Client: My minibinder covers a surface of strands, loops and a helix on a solute-binding protein family 3/N-terminal domain-containing protein from Colwellia sp. PAMC 20917.

Target: MQAAIPTETSYLPVKRAVTALELGQIDFDVVSPNWFKDKIIGVDYVSSVPLFEVTEYFVTLPNVAVEFNQAEMAYGQLVGTVAGYAYFDDDKFTRADFLSESELVKGLAKGRFKVAIIEERAAQYWAEKHQTSIALASLHTKGDIVIRLRK

Starting binder: MDELSFEELFERISEISKNASPETREALRYALNLFEEEYEGKKKYSFPAIEKALEILSKYRLR

Predicted starting complex, target first:
């Protein structure tokens, strides 16, 4: 079988796994402390040192970057987002949900929106693959990914 | 101190996965080693490599 349907899924864990660990359905999950109140993962759990750091930017085409060189400039605007992701500032902009970071880069190139929230590594990778120049116009948020386990 | 070093993480994951298939244990070990190298600054992995390692961890959360 040669025909493959491309699957462009997010690479960051969804918060749904948090519940599965707490219910005993899995043995560990992959999370960011930033998803928890005050970065507290719970008294019955331990976390690993950071696996890697996730840095999200407000990403634009280069000629638009100055319009978004401060994060607040995206507020009240249409912002490209990955469907299913939670963003701490969801209530401050209108979401243009796309299936993946790859589709967000394509959307920037096609003018679907002026700005999107994309993780740095994904943004650079898909910009290269889609032969689209981008700018990391301003920081959205930064946080670590860790493994969480029961004590 | 509630934070596990990579050595402690390897030990915990190895114990949790001790009855899993050799392929699953090898995959988990690969993913953890990749992140250890990132954390220690020995390598900066491409996005597809990071994505694959996260997929492995998400897929083999066991139980």

Consultant: All structures and verdicts here come from computation, not from measurements of affinity. Each design is compared with the template, the best binder so far. Mutated positions are the binder's, and the residues they touch are the target's.

Client: What about L to V at position 32, F to T at 35, E to S at 38 and Y to R at 45? F35 rests on L51 and F52, E38 forms a salt bridge with R121, and L32 and Y45 graze I147 and R121 respectively.

Consultant: Computed binding goes down. T35 keeps only L51, S38 just brushes it, and V32 and R45 have no lasting partner. Losing aromatic packing and the salt bridge may both matter.

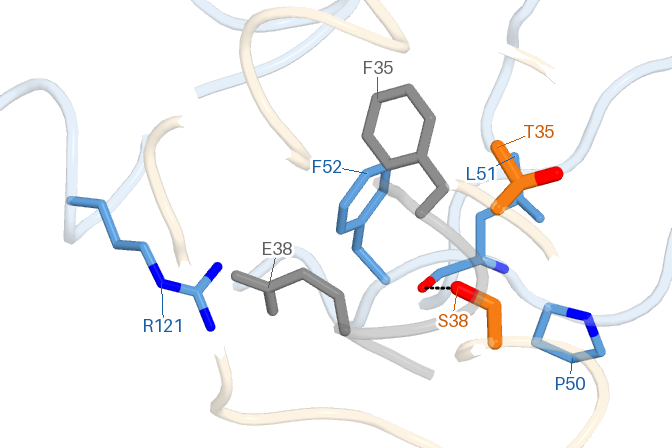
F to T at 35 and E to S at 38 near target L51, F52 and R121, with old side chains gray, new ones orange and target residues blue. Throughout, dashed lines are the polar contacts of just the one model drawn; a bond that most other predictions lack is treated as absent in the text.

Client: And L to K at position 57, which lies against F28, V30 and I147?

Consultant: Predicted affinity decreases. K57 meets Y11 and V30, the binder shifts, and its R61 loses the target's I26, D27 and F28. This hydrophobic patch probably accommodates a charge poorly.

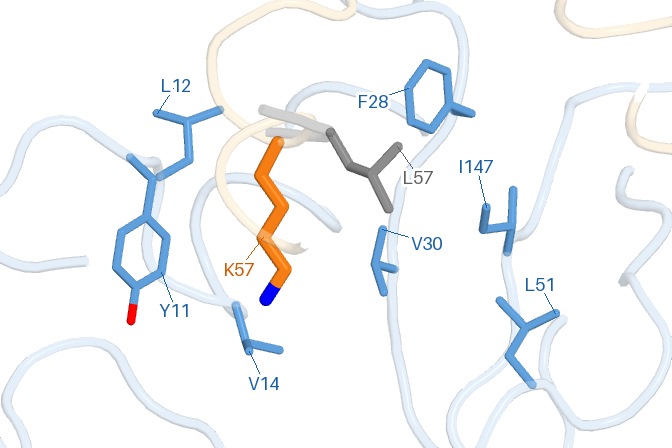
L to K at 57, with target Y11, F28, V30 and I147.

Client: Take L to F at position 9, F to I at 35, F to K at 47 and R to I at 63. L9 touches S48 and I147; F35, L51 and F52; F47, Y11, R121, A122, Y125 and W126. R63 hydrogen-bonds to G24 and pairs with D27.

Consultant: They are predicted to weaken binding greatly. No reliable bound arrangement emerges, so the blame cannot be assigned.

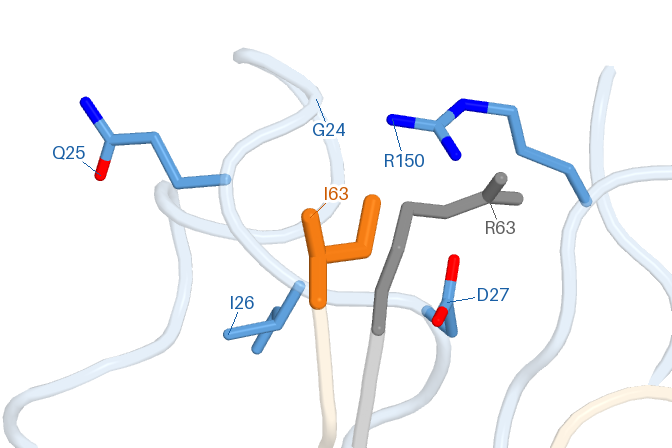
R to I at 63, with target G24, D27 and R150.

Client: What of E to Q at position 51, in the third helix against Y11?

Consultant: Computed binding goes up, making this the template. Q51 keeps Y11 and adds hydrogen bonds to T7, including its backbone. An amide can donate hydrogen bonds where a carboxylate cannot, which may explain the gain.

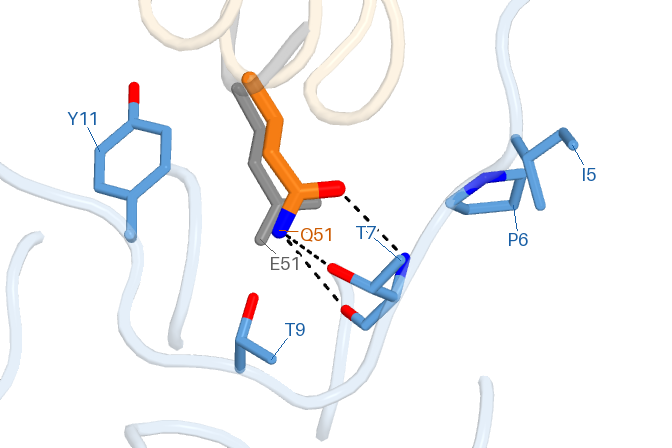
E to Q at 51, with target T7 and Y11.

Client: Consider E to I at position 3, F to Y at 47, K to Y at 52 and E to K at 55. E3 touches V49, F47 sits among Y11, R121, A122, Y125 and W126, K52 touches A4, and E55 has no stable partner.

Consultant: The set is predicted to improve binding, and all four join the template. I3 offers V49 a hydrophobic neighbour, and Y47 keeps the ring's contacts while hydrogen-bonding to W126. Y52 and K55 make no persistent contact, while the binder's K44 gains R121. No mutation can claim the credit alone.

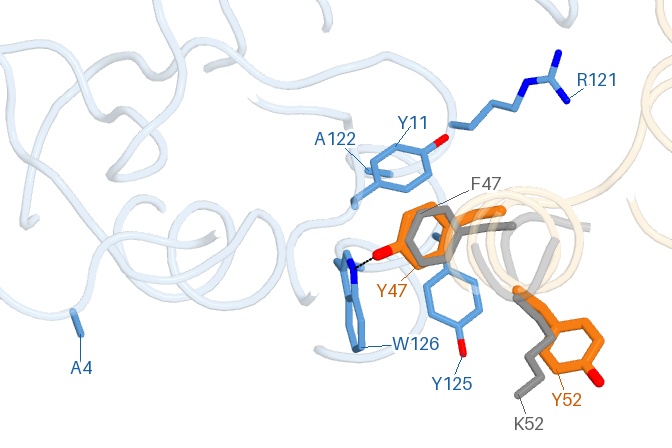
F to Y at 47 and K to Y at 52, with target A4, Y11, Y125 and W126.

Client: Suppose we make Y to K at position 47, in that same pocket?

Consultant: Predicted affinity decreases sharply. K47 retains Y11, R121 and A122 but loses Y125 and W126. A positive charge probably sits badly in this largely aromatic pocket beside R121.

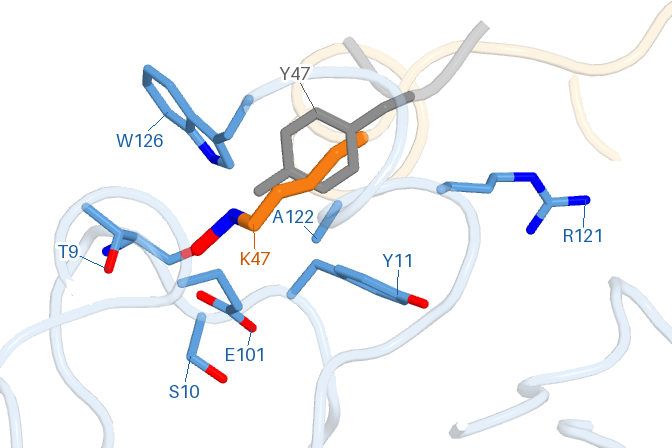
Y to K at 47, with target Y11, R121, A122 and W126.

Client: And Y to R at position 47, again replacing the pocket's tyrosine?

Consultant: That is expected to reduce affinity greatly. R47 reaches the same neighbours, without the hydrogen bond, and the binder's L54 loses Y11. Reach is apparently insufficient, which again suggests charge is the problem.

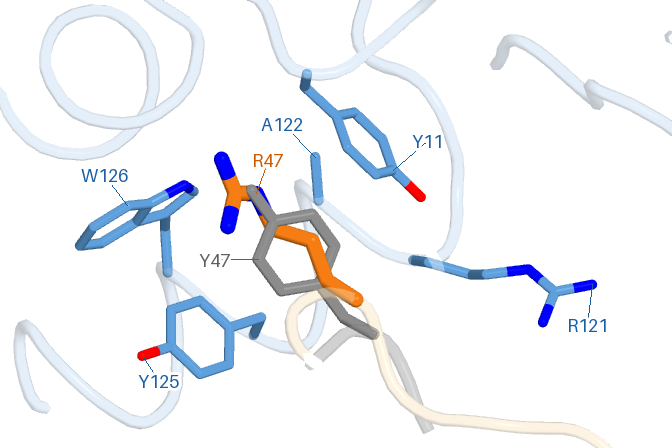
Y to R at 47, with target Y11, R121, Y125 and W126.

Client: How about I to V at position 3, the loop residue against V49?

Consultant: It is predicted to impair binding. V3 still touches V49, so the contacts offer no clear explanation, though valine may bury less surface.

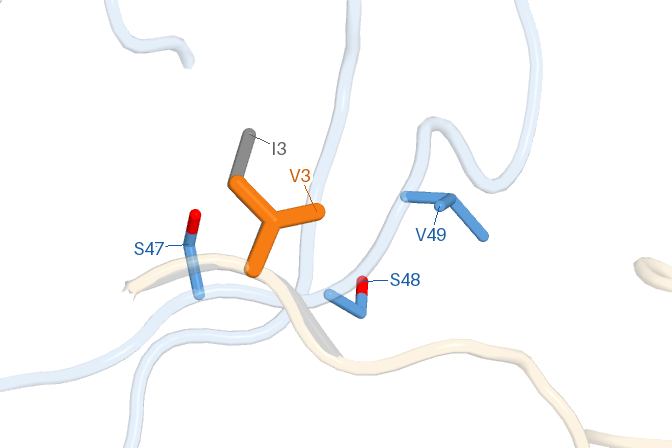
I to V at 3, with target S47, S48 and V49.

Client: What does L to W at position 4 do? L4 rests on V46, with backbone hydrogen bonds to S47 and V49.

Consultant: Computed binding goes down steeply. W4 keeps those contacts and adds L149, but the binder's R12 loses its hydrogen bond to R150, and its K44 leaves R121. The bulky ring may disturb how the binder sits.

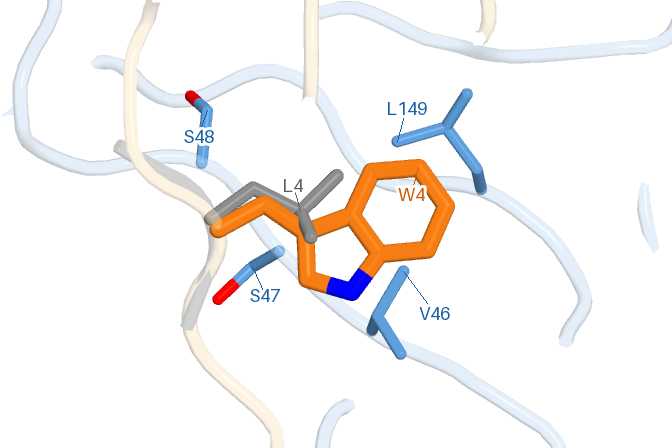
L to W at 4, with target V46, S47 and L149.

Client: Now I to E at position 13, F to Y at 35, Y to H at 47 and R to N at 61? I13 touches F28, F35 covers L51 and F52, Y47 fills its pocket, and R61 lies along I26, D27 and F28.

Consultant: A large decrease in affinity is predicted, with no dependable placement of the binder. Added polarity at hydrophobic contacts is a possible cause, but no mutation is isolated.

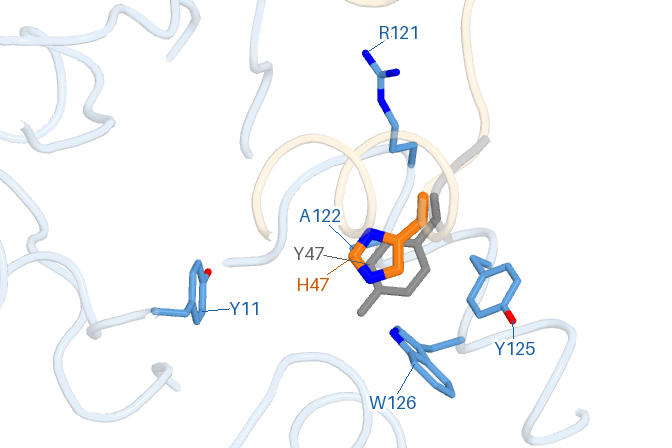
Y to H at 47, with target Y11, R121, Y125 and W126.

Client: Take L to I at position 4, I to V at 16, F to T at 35 and E to M at 38. The old residues touch V46; D27 and F28; L51 and F52; and R121, respectively.

Consultant: Together they are predicted to weaken binding. I4 and T35 keep their partners, V16 loses F28, and M38 trades the salt bridge for packing against F52. The binder's K44 and Y45 also leave R121, so a looser hold there may contribute.

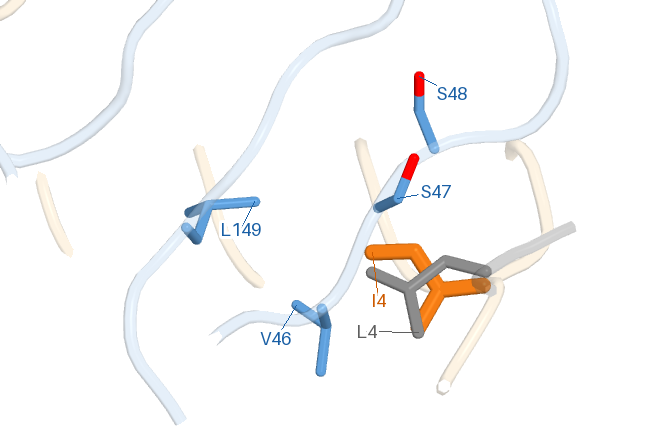
L to I at 4, with target V46, S47 and L149.

Client: What about D to G at position 2, L to K at 9, R to L at 12 and R to Y at 63? D2 and R12 hydrogen-bond to the backbones of S47 and R150 respectively, L9 touches S48 and I147, and R63 pairs with D27.

Consultant: Computed binding goes far down, and the complex cannot be modelled with confidence. Removing polar links while placing a charge by I147 could be responsible.

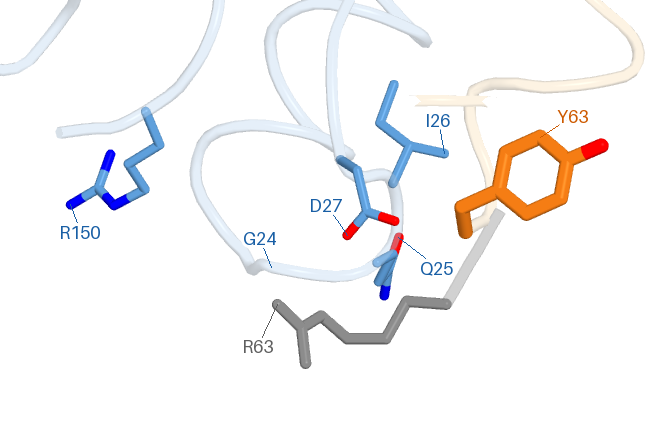
R to Y at 63, with target G24, D27 and R150.

Client: And L to N at position 62, which leans on D27 from the binder's tail?

Consultant: That is expected to reduce affinity. N62 touches I26 instead, perhaps seating the tail less well.

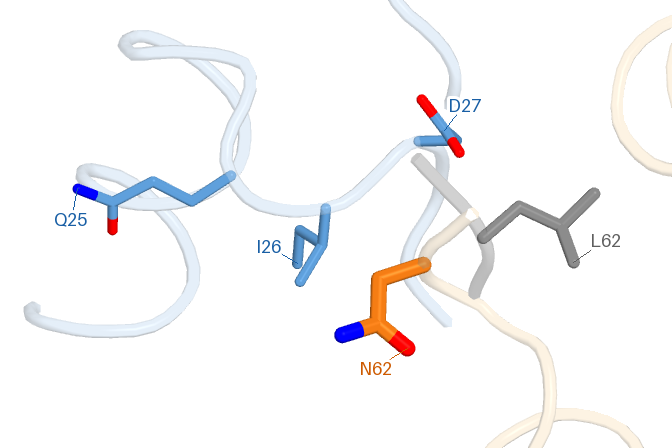
L to N at 62, with target I26 and D27.

Client: What happens with I to T at position 13, in the first helix against F28?

Consultant: Predicted affinity decreases substantially. T13 holds no consistent contact, and the binder's L62 and R63 lose, respectively, packing and a backbone hydrogen bond with D27. Threonine is probably too small and polar to cover F28 and support the tail.

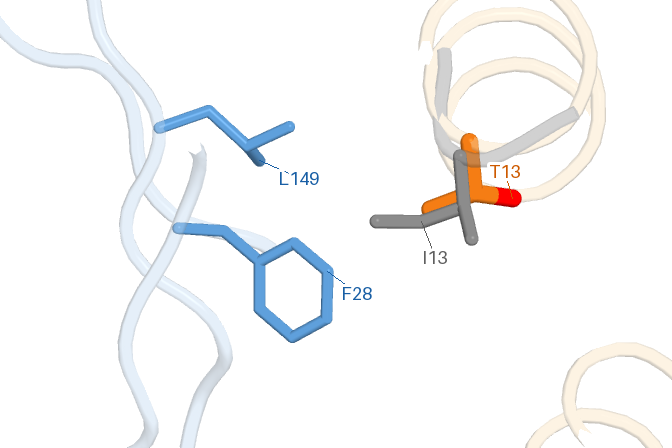
I to T at 13, with target F28 and L149.

Client: Consider I to Y at position 3, Y to F at 39, Y to K at 47 and L to F at 57. I3 touches V49; Y39, V49 and P50; Y47, its pocket; and L57, F28, V30 and I147.

Consultant: They are predicted to impair binding severely. Y3 only skims S47 and S48, F39 keeps its partners, F57 loses V30, and K47 retains just R121 and A122. Lysine at 47 alone carries a large predicted cost, so the others are hard to judge.

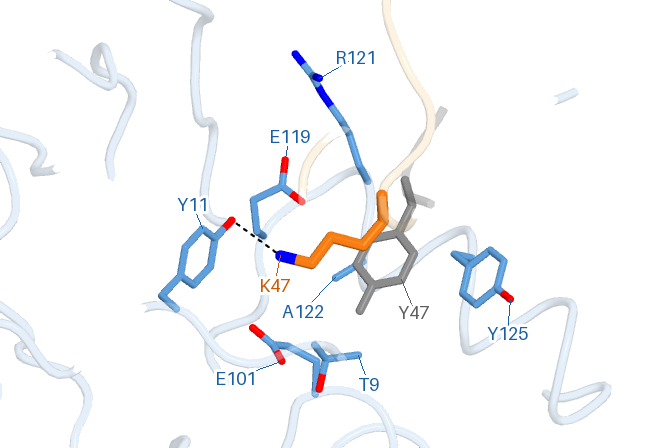
Y to K at 47, with target Y11, R121, A122 and Y125.

Client: What about Y to M at position 47, where tyrosine fills the pocket and hydrogen-bonds to W126?

Consultant: Computed binding is essentially unchanged, and the template keeps tyrosine. M47 touches the same residues without that bond. Uncharged hydrophobic bulk seems to matter more than a ring or hydroxyl.

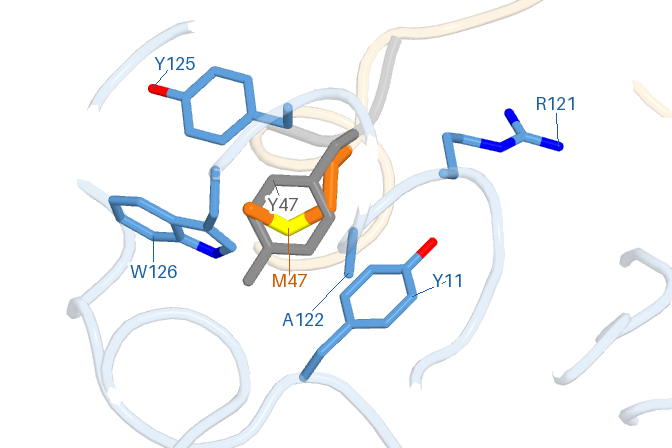
Y to M at 47, with target Y11, R121, Y125 and W126.

Client: And L to I at position 4, L to Y at 9, F to P at 35 and Y to L at 45? L4 touches V46; L9, S48 and I147; and F35, L51 and F52. Y45's backbone hydrogen-bonds to R121.

Consultant: These are expected to reduce affinity drastically, and no credible docking results. Proline may disrupt the second helix, though its effect is not separated from the rest.

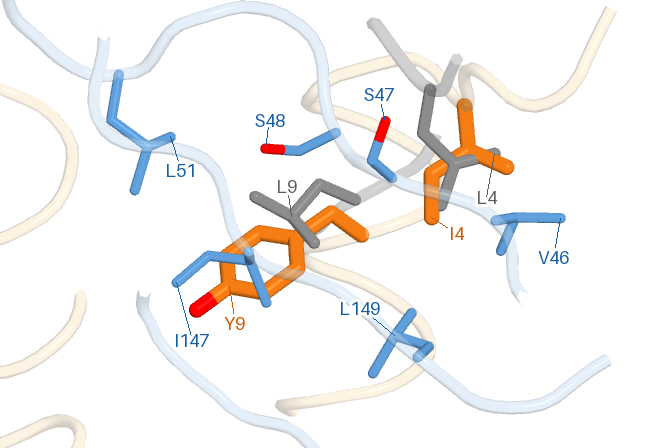
L to I at 4 and L to Y at 9, with target V46, S48 and I147.

Client: Which design comes out best?

Consultant: The one carrying I3, Y47, Q51, Y52 and K55. Its modelled interface is confident, and its predicted binding is far stronger than the starting binder's.

Final binder: MDILSFEELFERISEISKNASPETREALRYALNLFEEEYEGKKKYSYPAIQYALKILSKYRLR

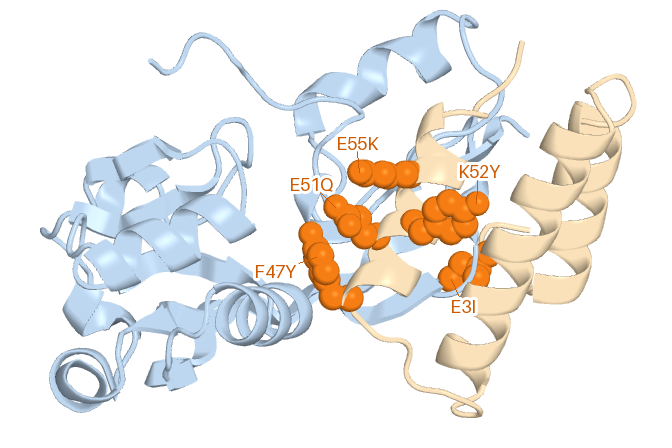
The final complex, with the target pale blue, the binder pale orange and side chains differing from the start as orange spheres.

Client: So what does this target want?

Consultant: The predictions favor a large uncharged side chain at binder position 47, tyrosine or methionine, in the target's Y11, Y125 and W126 pocket. They favor hydrophobic I13 and L57 against the target's F28, I3 against V49, L4 against V46, L62 in the tail, and an amide at 51 near T7 and Y11. The binder's L9, F35 and salt-bridging E38 and R63 look worth keeping, although they change only in combinations. Avoid positive charge at 47, lysine at 57, tryptophan at 4, valine at 3, and small polar replacements at 13 and 62.